The target was CcmI, a c-type cytochrome biogenesis protein from Cardiobacterium, or possibly one domain of it. The site lay along a helix, where a phenylalanine, a cysteine and alanines offered nonpolar surface among charged side chains.

Target sequence: MKFLLWFALVAFVVWKIGRDWRRARGVQGRLEARTAAEAAFERIMFSLECQLANGEIDEAQFRILREQAFAQLQRALKEAGF

Starting minibinder, 70 residues: DVERIVRRIIRVIRRNPPEEVIRIIRRGIRVLAFNGVSPEEIRRVIRKILEEMEEYNGMPPEEALALLLA

Here is the predicted structure of the unmutated complex.
């Protein structure tokens, strides 16, 4: 009786440690995807702001492209689980 | 691509008033940082930006730096 309880305790502790480790890895992967999506958004916005300042696009085009860049960011964040 | 980003910033400085340029420069510096550009290289880029702001916009380097850090 005591040995069965001892084995059940050990099995539970091992299972819990493995579960917690898998959760931590999942969170790290989502944070990396979030960072990549934000970096891409910053690059797109930098290009758009330069184009507007140089007169390559007007304000109406800038607003449309900004909304598209923001939508792309939101899709990437949702795919990463945010 | 640091050189391409720097050329875009300089072109913007040369064609626009300083009020519009500061926001664009801060974003460009953030892009460099996201691309893993070393702090030493970023400092060289900022120095070049300050020189261009003084030459083409007449803004004192101390004023330009304060605006970039705000």
């Amino acid at each position: 009786m005591k040995f069965l309880l001892w084995f059940a305790l050990v099995a539970f502790v091992v299972w819990k440690i493995g579960r917690d480790w898998r959760r931590a890895r999942g969170v790290q992967g989502r944070l990396e995807a979030r960072t990549a999506a934000e970096a891409a958004f910053e690059r797109i916005m930098f290009s758009l702001e330069c184009q507007l300042a140089n007169g390559e696009i007007d304000e109406a085009q800038f607003r449309i492209l900004r909304e598209q860049a923001f939508a792309q960011l939101q899709r990437a964040l949702k795919e990463a689980g945010f | 691509d640091v050189e391409r980003i720097v050329r875009r910033i300089i072109r913007v400085i040369r064609r626009n008033p300083p009020e519009e340029v500061i926001r664009i420069i801060r974003r460009g510096i953030r892009v460099l940082a996201f691309n893993g550009v070393s702090p030493e290289e970023i400092r060289r880029v900022i120095r070049k930006i300050l020189e261009e702001m003084e030459e083409y916009n007449g803004m004192p380097p101390e004023e330009a730096l304060a605006l970039l850090l705000a």

All structures here were modelled rather than measured, so every effect on binding should be read as a prediction.

At the start, the binder's first two helices surrounded target Phe46, while arginines on the second helix paired with target Glu42 and Glu49. Each variant was made from the running best and compared with it, and its edits were carried forward only if it took over that place.

The first variant changed binder Asn35 to Asp, on the second helix, where the asparagine had only grazed target Arg43. Predicted binding was stronger, and this became the running best. Asp35 formed a salt bridge with Arg43. Adding a complementary charge with almost no change in shape probably outweighed the loss of binder Val31's contact with target Phe46.

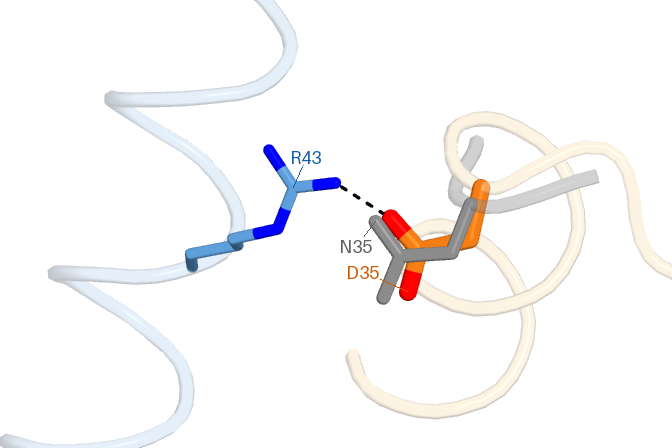
Asn35 to Asp beside target Arg43, with the old side chain in gray, the new one in orange and the target in blue. Dashes in these pictures mark polar contacts in a single prediction; the text goes by what most predictions agree on, which may be fewer bonds.

Next came Arg27 to Val and Arg30 to Asn, both on the binder's second helix. Arg27 had formed salt bridges with target Glu42 and Glu49 and lain against Met45 and Phe46, while Arg30 had paired with Glu42. The modelled interface deteriorated sharply, leaving no reliable placement for the binder. Removing positive charges opposite the glutamates was the likely cause, though the two edits could not be separated.

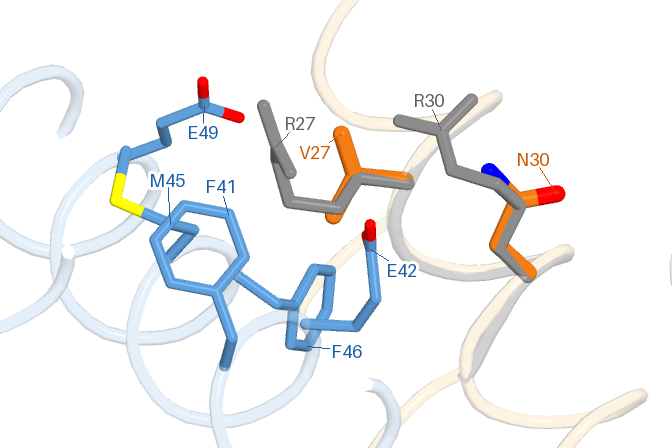
Arg27 to Val and Arg30 to Asn, overlaid on the earlier pose, with target Glu42, Met45, Phe46 and Glu49.

Another variant combined binder Arg30 to Tyr with Asp35 to Thr, replacing the salt-bridge partners of target Glu42 and Arg43, respectively. Predicted binding was far weaker, and the binder's position became uncertain. Neither neutral replacement could form a salt bridge, which may explain their joint cost.

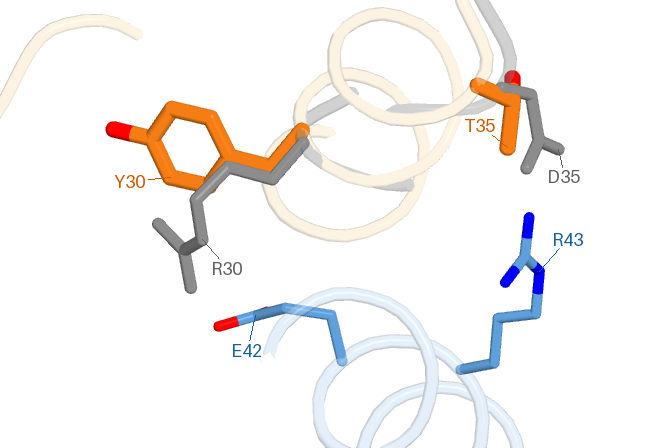
Arg30 to Tyr and Asp35 to Thr, overlaid on the earlier pose, with target Glu42 and Arg43.

On the binder's first helix, Arg8 to Tyr was paired with Arg15 to Val. Arg8 had rested against target Phe46, Ser47 and Cys50, whereas Arg15 had just brushed Asn54. The modelled interface deteriorated greatly, and no trustworthy contacts could be read. A poorly fitting ring or the reduced positive charge could have been responsible.

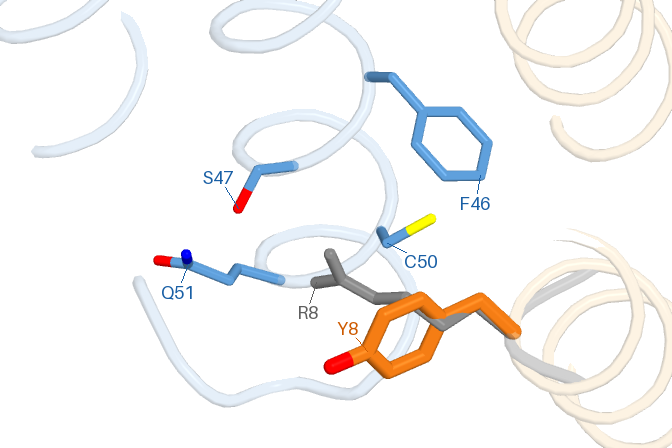
Arg8 to Tyr, overlaid on the earlier pose, with target Phe46, Ser47, Cys50 and Gln51.

Binder Arg30 to Glu, made alone, reversed the charge of a residue paired with target Glu42. The result was much weaker predicted binding, with no dependable arrangement of the complex. An attraction had probably become a repulsion. Together with the earlier variants at this position, this suggested that Glu42 favored a positive neighbor here.

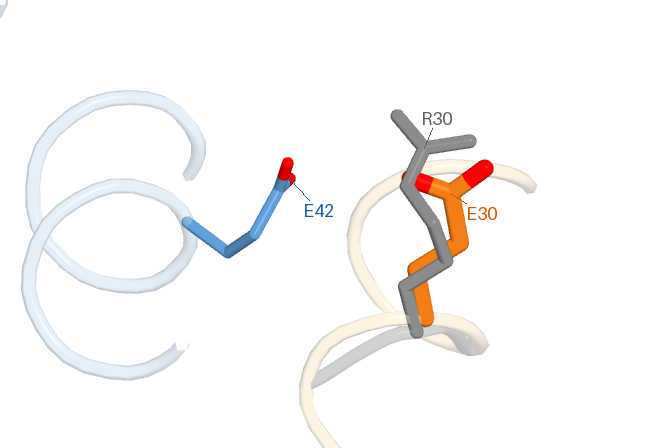
Arg30 to Glu, with target Glu42.

Asp1 to Ser, at the binder's amino terminus, came with Glu20 to Val on its second helix. Neither old residue had touched the target consistently. The modelled interface improved, and both edits entered the running best. Ser1 still made no steady contact, and Val20 only skimmed target Ala53, so contacts explained little. Shedding negative charge may have suited a site bearing several glutamates.

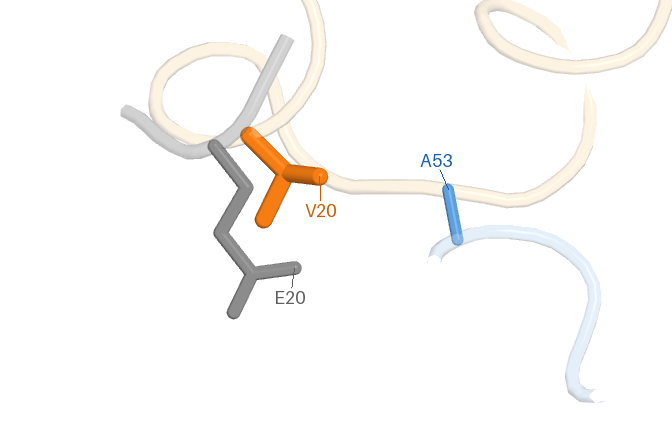
Glu20 to Val, with target Ala53.

The following variant made two edits in the binder's first helix, Val2 to Ala and Ile5 to Thr. Val2 had lacked a regular target partner, and Ile5 had leaned on target Phe46. Predicted binding was stronger, so both were kept. Thr5 still met Phe46, and binder Val31 regained its contact with that ring, although binder Asn16 lost a hydrogen bond to target Ala53 and binder Phe34 lost touch with target Thr35. The smaller side chains may together have let the helices settle differently around Phe46.

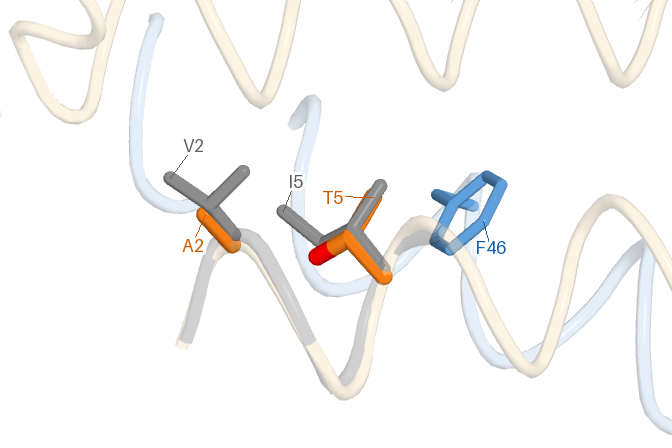
Ile5 to Thr and Val2 to Ala, with target Phe46.

Binder Arg8 to Thr shortened a side chain that had lain along target Phe46, Ser47 and Cys50, hydrogen bonding to both the side chain and backbone of Ser47. Predicted binding was weaker. Thr8 reached Phe46 and Cys50 but not Ser47, and binder Val12 parted from target Ala53. Threonine's short, beta-branched side chain probably suited this helical position poorly.

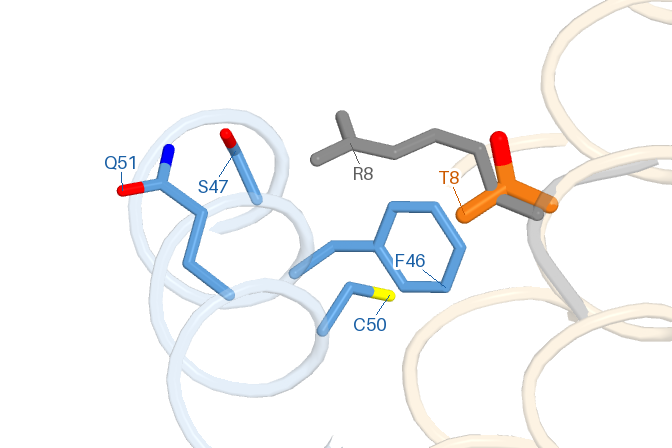
Arg8 to Thr, with target Phe46, Ser47, Cys50 and Gln51.

Back on the binder's second helix, Arg27 to Thr accompanied Phe34 to Met. Arg27 had spanned target Glu42, Met45, Phe46 and Glu49, and Phe34 had covered target Ala39 and Glu42. The modelled interface deteriorated severely. Met34 retained both neighbors, but Thr27 touched only Phe46. The missing salt bridges were the likeliest explanation, although Arg27 was not edited in isolation.

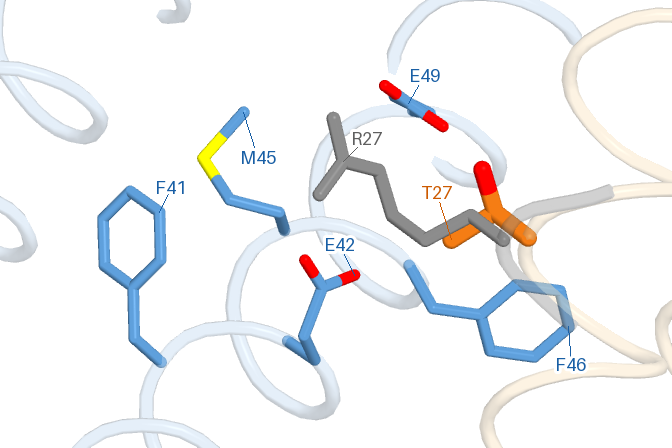
Arg27 to Thr, with target Glu42, Met45, Phe46 and Glu49.

Binder Arg8 to Gln and Phe34 to Leu then altered the residues facing target Phe46, Ser47 and Cys50 in one patch and Ala39 and Glu42 in the other. Predicted binding was about the same, and the running best stood. Leu34 kept both contacts, while Gln8 kept only Phe46. Binder Arg30 gained packing against target Glu42, and binder Val12 lost target Ala53. The Ser47 hydrogen bonds therefore seemed dispensable, at least in this combination.

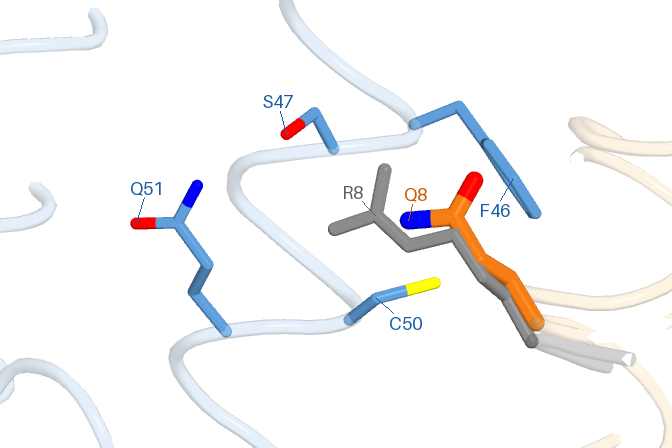
Arg8 to Gln, with target Phe46, Ser47, Cys50 and Gln51.

Ala66 to Arg changed a residue on the binder's fourth helix, clear of the target. The modelled interface was essentially unchanged, and the edit was set aside. Arg66 found no partner, presumably because it lay too far from the site.

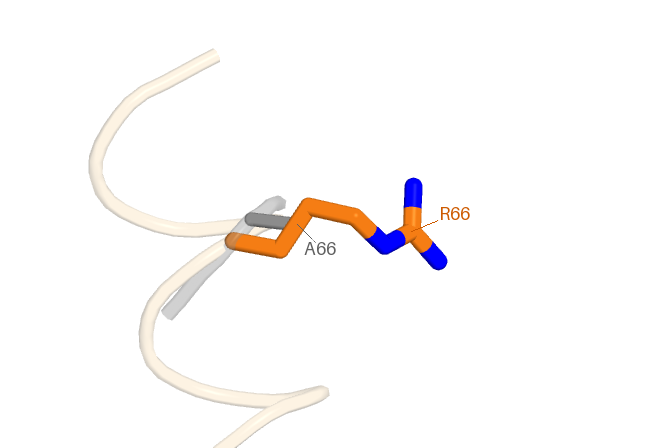
Ala66 to Arg, with no target residue near enough to show.

Binder Ile9 to Phe was tried with Asp35 to Trp. Ile9, on the first helix, had nestled against target Phe46, and Asp35 had paired with target Arg43. Far weaker predicted binding followed, and the binder could not be placed with confidence. Crowding by either large ring, loss of the salt bridge, or both were plausible causes.

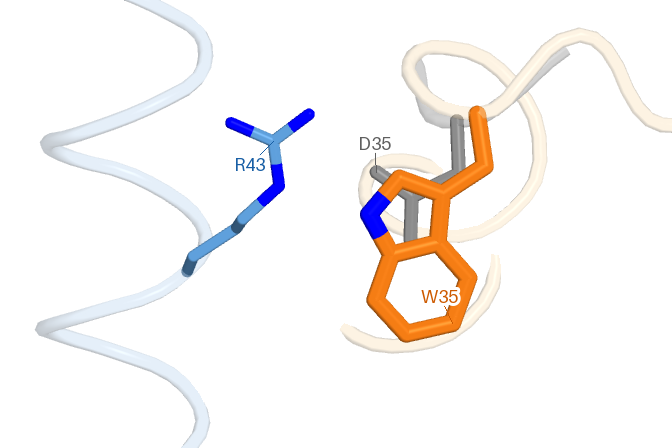
Asp35 to Trp, overlaid on the earlier pose, with target Arg43.

Val6 to Leu enlarged a residue on the binder's first helix that had made no lasting target contact. Predicted binding held level, so Val6 stayed. Leu6 did not engage the target either, and although binder Asn16 recovered its hydrogen bond to target Ala53, no clear gain resulted.

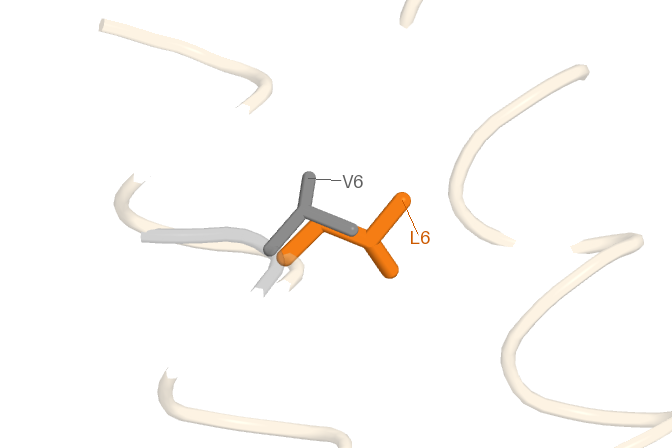
Val6 to Leu, with no target residue near enough to show.

Binder Phe34 to Glu replaced the ring lying over target Ala39 and Glu42. The modelled interface deteriorated. Glu34 touched the same residues, so the difference probably lay in chemistry: a carboxylate is a poor cover for alanine's methyl group and would repel a neighboring glutamate.

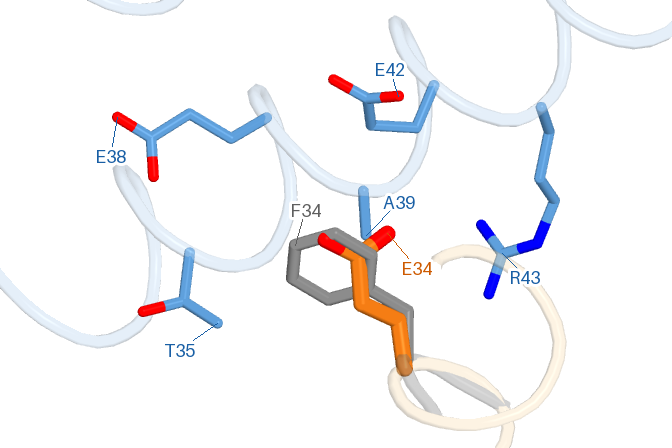
Phe34 to Glu, with target Thr35, Glu38, Ala39, Glu42 and Arg43.

Arg23 to Pro changed a residue early in the binder's second helix that, in the running best, had formed a salt bridge with target Glu49. Predicted binding was stronger, and the edit was carried forward. Pro23 made no steady target contact, while binder Asn16 regained its hydrogen bond to the backbone of target Ala53. These contacts hardly explained the gain, since that bond had also returned with Val6 to Leu. Proline is often tolerated near the start of a helix and may have steadied the local backbone.

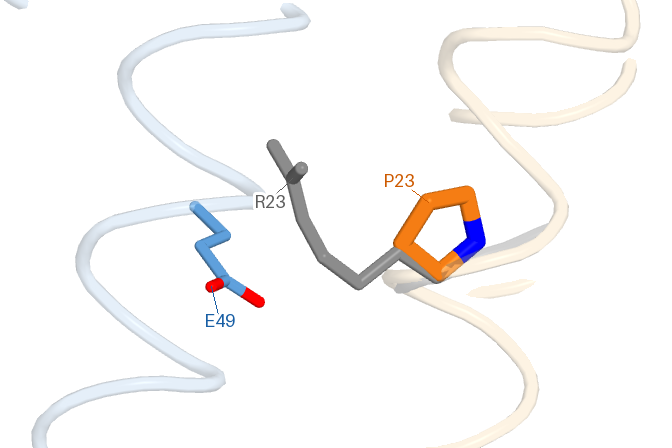
Arg23 to Pro, with target Glu49.

Binder Arg8 to Met was combined with Phe34 to Tyr. Arg8 had contacted target Phe46 and Cys50 and hydrogen bonded to Ser47, and Phe34 had sat against target Ala39 and Glu42. The modelled interface fared about equally well, and neither edit was adopted. Met8 preserved the packing without the hydrogen bond, and Tyr34 additionally reached target Thr35. At target Ala53, binder Val12's contact and Asn16's hydrogen bond disappeared, so gains and losses may have cancelled.

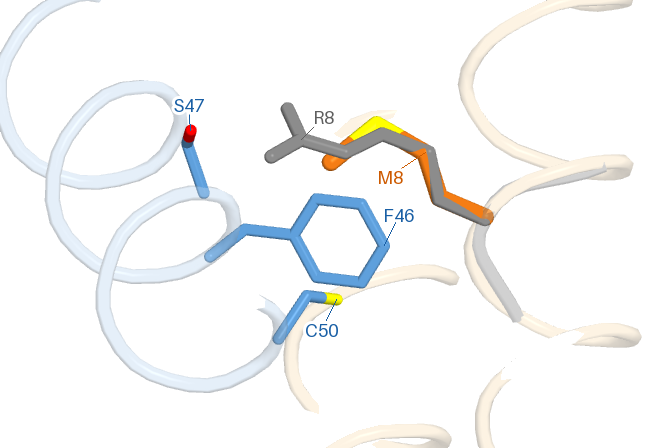
Arg8 to Met, with the old binder overlaid on the new pose beside target Phe46, Ser47 and Cys50.

Asn16 to Leu altered the loop between the binder's first two helices, where the asparagine had touched target Ala53 and hydrogen bonded to its backbone. Predicted binding was much weaker. Leu16 still touched Ala53, but its side chain could not make the bond. Because earlier designs had managed without that bond, asparagine may also have helped shape the loop.

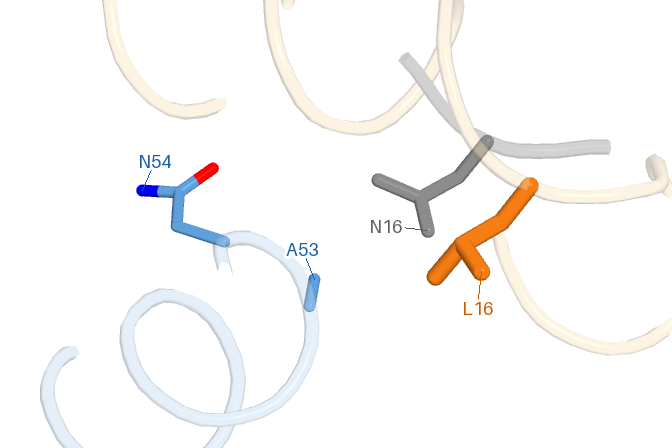
Asn16 to Leu, with target Ala53 and Asn54.

The best design overall was the variant that introduced Arg23 to Pro, which also carried Asp1 to Ser, Val2 to Ala, Ile5 to Thr, Glu20 to Val and Asn35 to Asp. Its predicted binding was far stronger than that of the starting design, and its interface was modelled with confidence.

Final sequence: SAERTVRRIIRVIRRNPPEVVIPIIRRGIRVLAFDGVSPEEIRRVIRKILEEMEEYNGMPPEEALALLLA

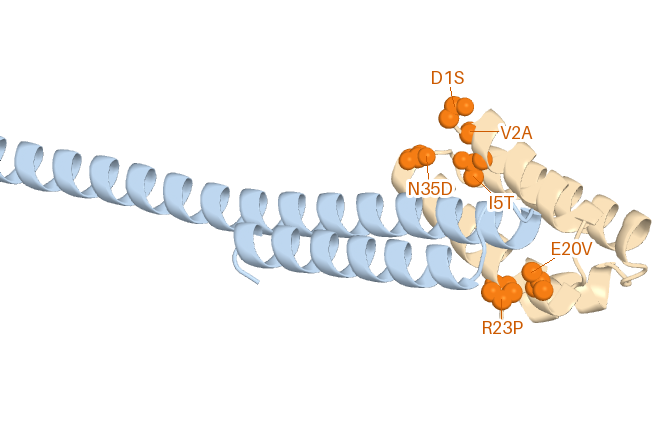
The final complex, with the target in pale blue, the binder in pale orange and side chains that differ from the start as orange spheres.

The predictions favored a binder that enclosed target Phe46 and matched the charges around it. Binder Thr5, Ile9, Ile24 and Val31 supplied compact, mostly nonpolar packing against the ring, and Val12 covered target Cys50 and Ala53. Long, positive side chains at binder positions 27 and 30 met target Glu42, with Arg27 also reaching Glu49, while a short, negative one at position 35 met target Arg43. At the far end of the site, binder Asn16 bonded to the backbone of target Ala53, and binder Arg11, which was never edited, paired with target Glu56.

There was more latitude at binder position 8, where long, flexible Gln or Met could stand in for Arg, and at position 34, where Leu or Tyr could stand in for Phe, although these swaps were tested only in pairs. The predictions disfavored acidic residues at binder positions 30 and 34, threonine at 8 and leucine at 16, along with combinations that removed Arg27 or put large rings at 9 and 35.